User: The target is an ATP-grasp domain-containing protein from the Terrabacteria group.

Target sequence: MSYKNTFILISEDSPVESAVIPMSRKEKATIASIEYELIYNNPYKYTQDDVQFQTYVIKNEIESDQLDELREQFFSKPKACFRASPLVKKYGWGIHYNEEGKVSIYEMNSRPYHQFLHSDETTILKGMRSKRK

Starting binder: GAAFLAALYFYFRGYVDILASLSPRTARRFLRRLASRARALRSVPGFPSEDASDEEFRRFLRRVRRAAEEFERRYGR

Computed backbone of the complex, before any changes:
Amino acid sequence: MSYKNTFILISEDSPVESAVIPMSRKEKATIASIEYELIYNNPYKYTQDDVQFQTYVIKNEIESDQLDELREQFFSKPKACFRASPLVKKYGWGIHYNEEGKVSIYEMNSRPYHQFLHSDETTILKGMRSKRK
Amino acid sequence: GAAFLAALYFYFRGYVDILASLSPRTARRFLRRLASRARALRSVPGFPSEDASDEEFRRFLRRVRRAAEEFERRYGR
Repeated sequence: MSYKNTFILISEDSPVESAVIPMSRKEKATIASIEYELIYNNPYKYTQDDVQFQTYVIKNEIESDQLDELREQFFSKPKACFRASPLVKKYGWGIHYNEEGKVSIYEMNSRPYHQFLHSDETTILKGMRSKRK
Repeated sequence: GAAFLAALYFYFRGYVDILASLSPRTARRFLRRLASRARALRSVPGFPSEDASDEEFRRFLRRVRRAAEEFERRYGR
């Protein structure tokens, strides 16, 4: 399931004051670094589902000659939306869904971020908090 | 030959877009880990060495994409 014409703000308890580029460590990519690379380098190319599945494949180093079947199996159960993404929770990147449900990311405090936040034409959601209150 | 084209098509067809979407550093790390389990992939003509440049790696990905498209046109329908 995916949103359309929606902007997910950074989480209220985000620990950063400006956007941080997630970096891989210890020879292993993190979920944040993979999502960042897939979205930042390919604005509005992928849906949320595309990014989630590709992140799963990359993060877990999945070897399969049946990726189409694996994708169907992966989505046989519900997945959290990007309100749970580390990009909005920890790294200061808002996530925008266009009318086709394809995504791009924008730095907190940037002009495009503020334009989405104040748009009457965009549905606004907040990233999930990392800590319970 | 045909065997190499078939192996290239079946193994890489699902991965070529993923590899092209990542930074060259991340894509090469991912490809090397896949190839560690399927040694035959290292025999594919033009398979990038560990010290290949980013441009050499991108050229390899373009060749893989073209080969997969050609195989699909001729044999996969």

Reply: All structures and outcomes here are computed predictions, untested by experiment.

User: What does Y11F/A27S do to the binder?

Reply: Predicted binding is improved, and this becomes the working design. Y11, on the first helix, has no lasting target contact, whereas F11 grazes target E63, S64 and D65. Position 27 engages nothing either way. Losing the hydroxyl may let the ring settle against that loop, though neither swap is isolated.

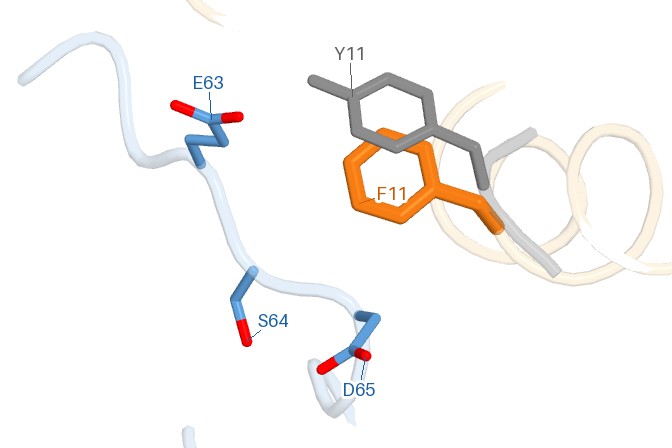
Y11F beside target E63, S64 and D65, with the old side chain gray, the new orange and target residues blue. Each close-up shows one of several predicted models, with close polar atoms joined by dashes; some don't hold up in repeat predictions, and the text doesn't count them.

User: What about F30L?

Reply: It brings a large predicted loss. F30, on the second helix, rests against target V57, I58 and E61, while the leucine candidate has no reliable placement. Leucine is also hydrophobic, but probably cannot cover this patch as a broad ring does.

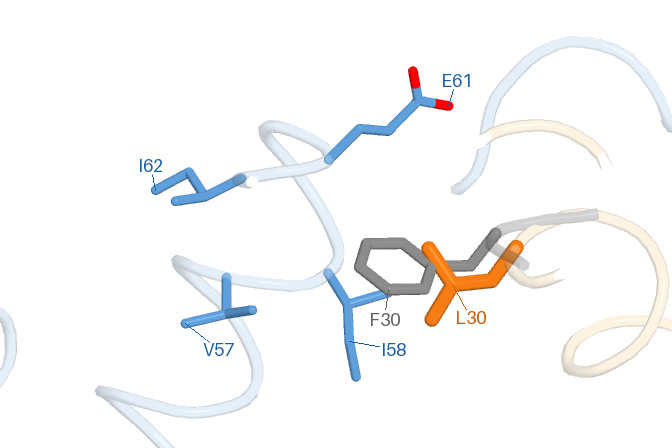
F30L with target V57, I58, E61 and I62.

User: And L22S?

Reply: Predicted binding is sharply reduced. L22, in the loop between the first two helices, nestles against target L38 and I58. Small, polar serine likely leaves those hydrophobic side chains uncovered, and no dependable complex emerges.

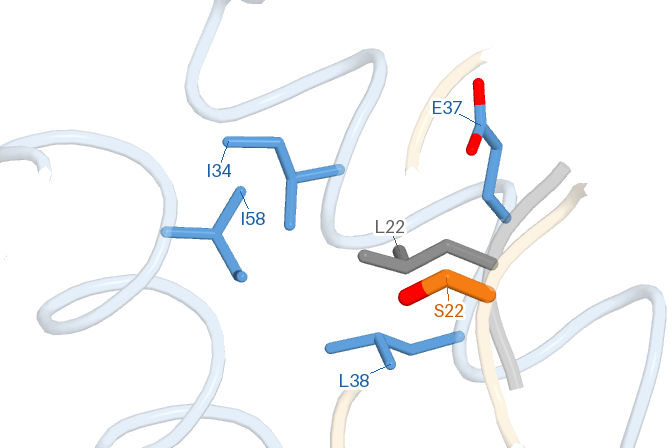
L22S overlaid on the earlier pose, with target I34, E37, L38 and I58.

User: How does L22M/R37Y fare?

Reply: It is predicted to bind far more weakly, in no clear position. Binder R37 forms salt bridges with target E61 and E63 and hydrogen-bonds to the E61 backbone. Tyrosine lacks that charge, and flexible methionine may fit L38 and I58 less snugly than leucine. Either could be responsible.

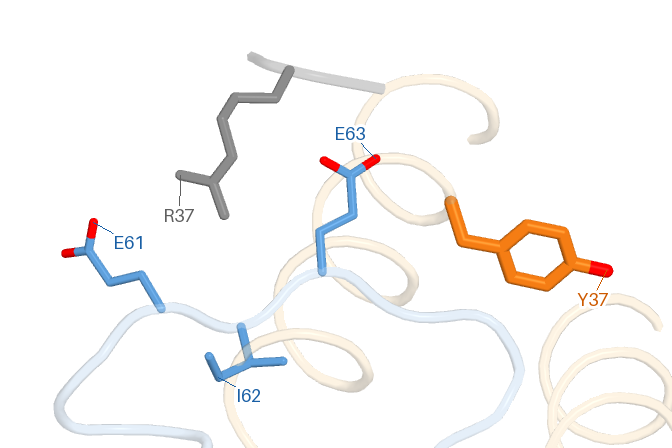
R37Y overlaid on the earlier pose, with target E61, I62 and E63.

User: What happens with R33N?

Reply: The swap is predicted to be strongly deleterious. R33, on the second helix, lies along target E61 and forms a salt bridge with it. Short, neutral asparagine offers neither the reach nor the charge, which may be why the binding mode becomes uncertain.

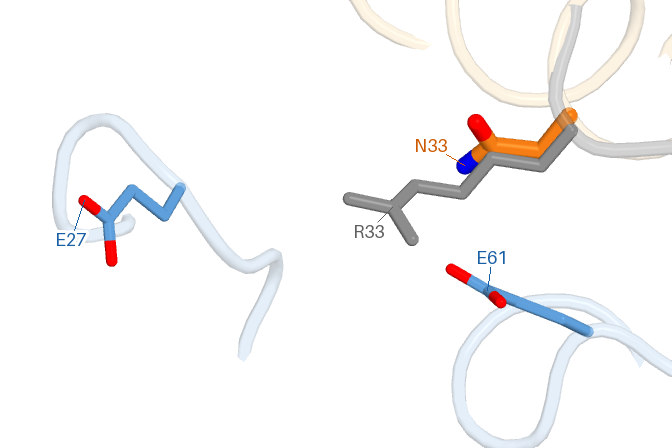
R33N overlaid on the earlier pose, with target E27 and E61.

User: What of A7V/S36R?

Reply: This is a predicted gain, and both swaps join the working design. Neither helical position holds a steady target contact before or after, so the contacts do not explain it.

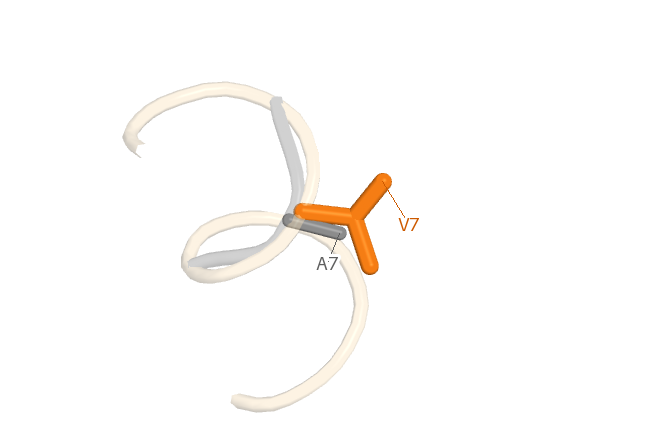
A7V, with no target residue near enough to draw.

User: And F11Y/R29Y?

Reply: Predicted binding is reduced. F11 sits against target S64 and D65, whereas Y11 only brushes E63. Binder Y29 keeps R29's contact with target E27 and adds K28, but loses a hydrogen bond to the E27 backbone. Binder R37 also gains contact with target E61. The result fits a preference for phenylalanine at 11, without isolating it.

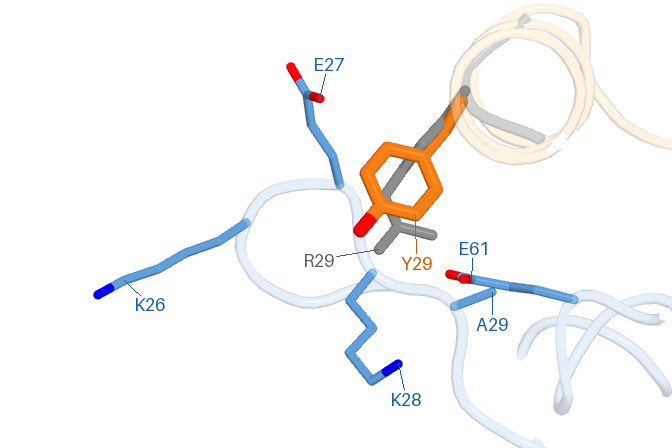
R29Y with target K26, E27, K28, A29 and E61.

User: How about G14F/S21T?

Reply: A large loss is predicted, leaving the binder's position unresolved. G14, on the first helix, just skims target L67, so a ring there may be crowded. S21 hydrogen-bonds to target N42 through its backbone, and both touches and hydrogen-bonds to Y46. Threonine's extra methyl could disturb that arrangement.

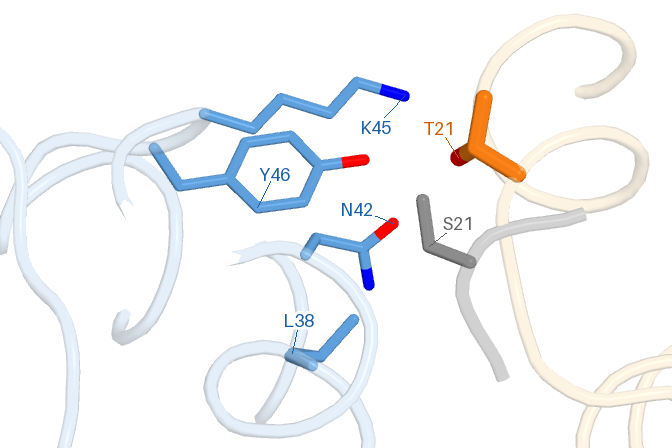
S21T overlaid on the earlier pose, with target L38, N42, K45 and Y46.

User: What does R33E do?

Reply: Predicted binding is greatly reduced, with no trustworthy placement. The salt bridge partner of target E61 becomes a like charge that would repel it. Together with R33N, this suggests that the position needs a long, positive side chain.

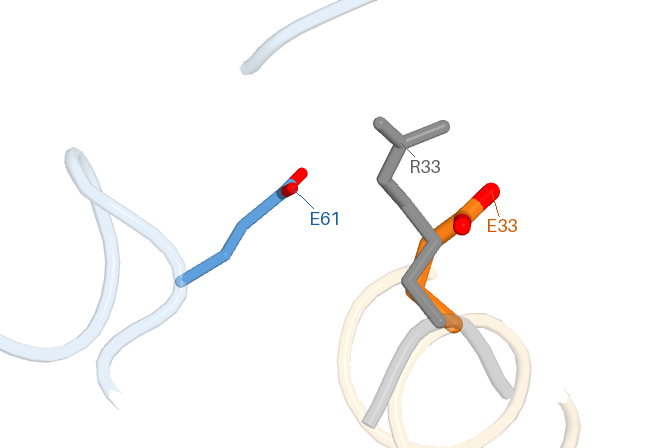
R33E overlaid on the earlier pose, with target E61.

User: And F30I?

Reply: This candidate is predicted to bind much more weakly. The ring's contacts with target V57, I58 and E61 give way to an uncertain pose. As with leucine, hydrophobicity alone seems insufficient.

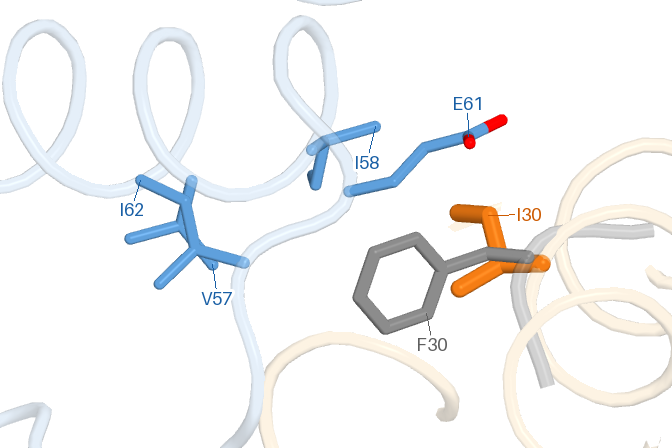
F30I with target V57, I58, E61 and I62.

User: What comes of Y15R/I18V?

Reply: The pair is predicted to be highly deleterious and yields no reliable complex. On the first helix, Y15 leans against target V57 and L67 and hydrogen-bonds to the backbone of I62 and S64, while I18 meets target Q54 and I58. Arginine would put charge among hydrophobic neighbours, and valine reaches less far. Their effects cannot be separated.

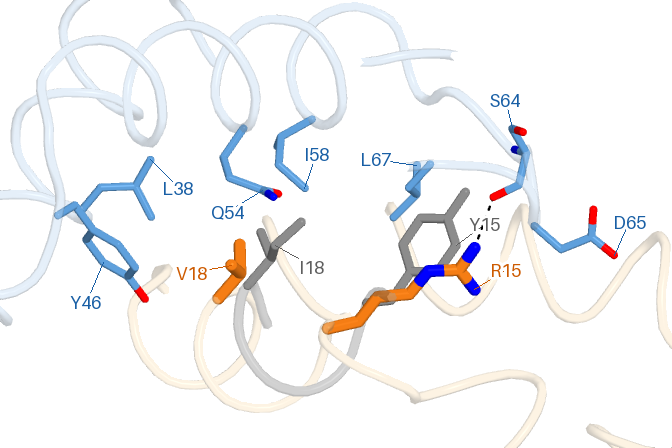
Y15R/I18V with target L38, Y46, Q54, I58, S64, D65 and L67.

User: What about I18V/S23I?

Reply: Predicted binding is steeply reduced, and the pose is unclear. Binder S23, in the loop, hydrogen-bonds to target E37 through both backbone and side chain, and isoleucine has no hydroxyl to offer. I18V may again loosen contact with target Q54 and I58, but it has a partner swap both times, so its cost is unknown.

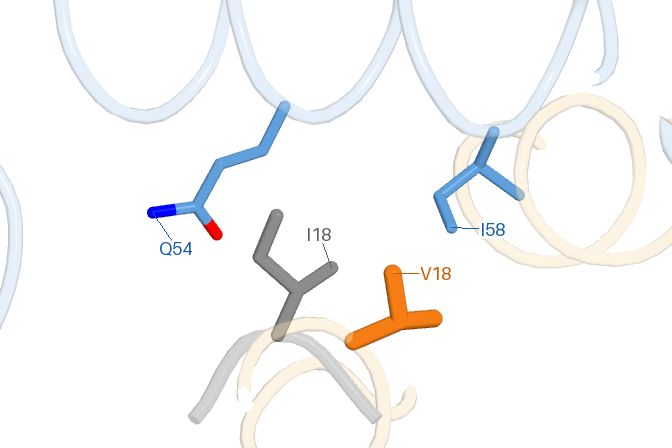
I18V overlaid on the earlier pose, with target Q54 and I58.

User: And F12L?

Reply: It is predicted to be beneficial and enters the working design. Neither side chain at this first-helix position makes lasting target contact, so any benefit is presumably indirect.

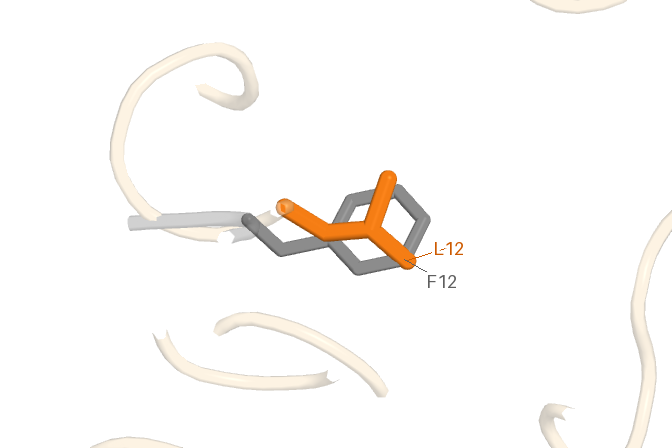
F12L, with no target residue near enough to draw.

User: How does L22T/R37N do?

Reply: There is a large predicted loss, with no settled binding mode. Threonine offers target L38 and I58 less hydrophobic surface than leucine, and asparagine cannot keep R37's salt bridges to target E61 and E63. Both may contribute.

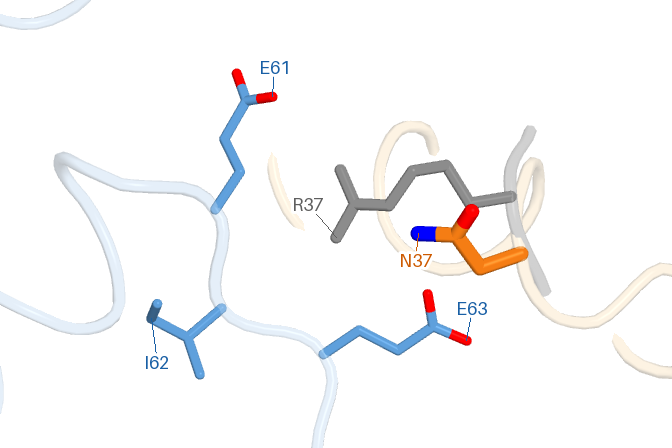
R37N overlaid on the earlier pose, with target E61, I62 and E63.

User: What about P24L/V44L?

Reply: The candidate is predicted to bind more weakly. Neither position engages the target before or after, and binder R29 even gains a hydrogen bond to target S24, so contacts offer no explanation. Proline may help shape the start of the second helix.

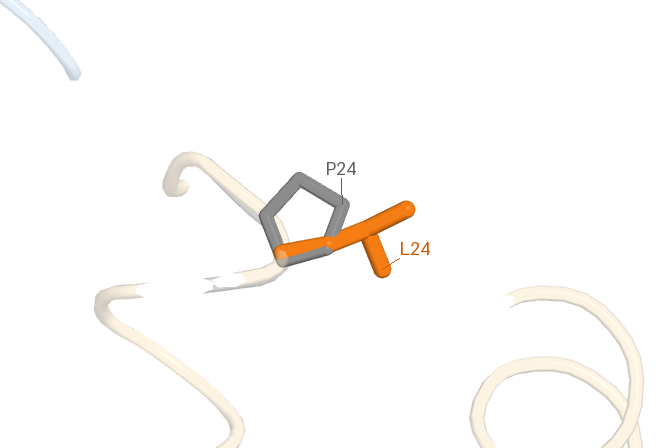
P24L, with no target residue near enough to draw.

User: And R25D/F30Y?

Reply: Predicted binding is heavily reduced, without a dependable pose. Binder R25 only grazes target K26, while F30 covers target V57, I58 and E61. Tyrosine keeps the ring but adds a hydroxyl that may not suit this largely hydrophobic patch, though the charge reversal at 25 could also matter.

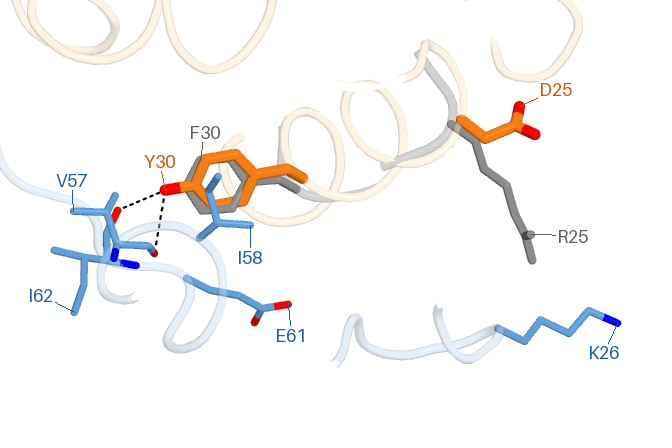
F30Y/R25D with target K26, V57, I58, E61 and I62.

User: What does R29Y/A38L give?

Reply: It gives a large predicted loss and an uncertain placement. Binder R29 lies against target E27, and A38, just past the second helix, brushes target E63. An earlier candidate keeps its pose with Y29, so crowding by leucine at 38 is a plausible, unproven cause.

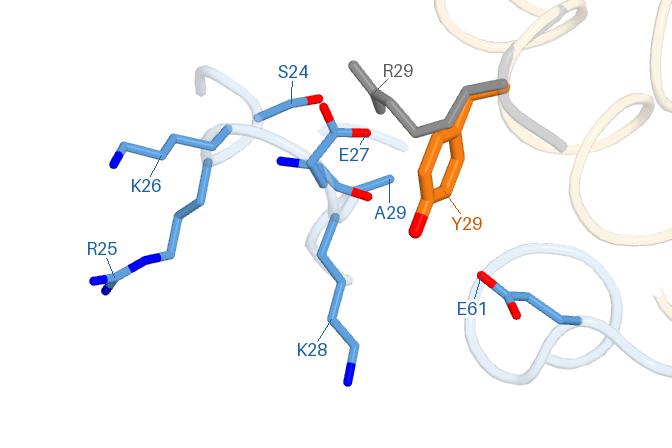
R29Y overlaid on the earlier pose, with target S24, R25, K26, E27, K28, A29 and E61.

User: And L22I/L34I?

Reply: The pair is predicted to be strongly deleterious. Binder I22 keeps leucine's contacts with target L38 and I58 and adds E37. Binder I34 touches target E63 as L34 does, but F11 loses its contact with E63. These small shifts hardly explain so large a drop, although isoleucine's branching near the backbone may strain the fit.

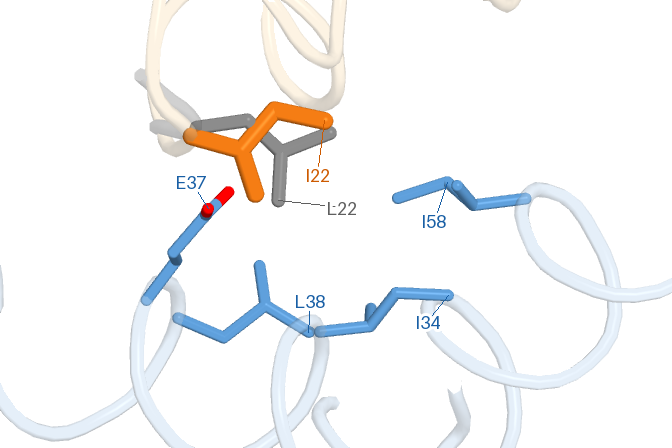
L22I with target I34, E37, L38 and I58.

User: Which design comes out best, and what does this target want?

Reply: The best carries A7V/Y11F/F12L/A27S/S36R. It is predicted to bind far more tightly than the start, with a confidently modelled interface.

Final binder: GAAFLAVLYFFLRGYVDILASLSPRTSRRFLRRLARRARALRSVPGFPSEDASDEEFRRFLRRVRRAAEEFERRYGR

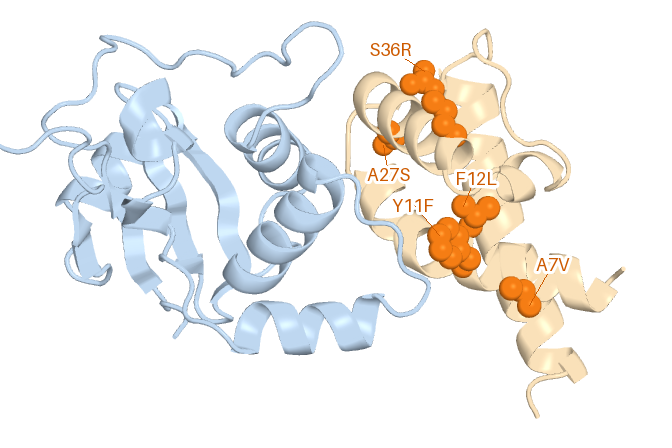
The final complex, with the target pale blue, the binder pale orange and side chains that differ from the start as orange spheres.

The predictions favor a hydrophobic centre around target I58, with leucine at binder position 22, also meeting target L38, and phenylalanine at 30, also covering target V57 and E61. They favor a long, positive arginine at 33 facing target E61. Single swaps support all three.

Paired swaps and contacts suggest keeping binder I18 against target Q54 and I58, Y15 against target V57, L67 and the nearby backbone, and R37 between target E61 and E63. Small hydrogen-bonding serines appear to suit 21, beside target N42 and Y46, and 23, beside target E37. Phenylalanine seems preferable at 11, along target E63 to D65.

The predictions argue against a small polar residue at 22, an aliphatic one at 30, a short neutral or acidic one at 33 and, more tentatively, added bulk at 14 or 38. The predicted gains all come from the edge of the interface or outside it, with the central contacts left intact.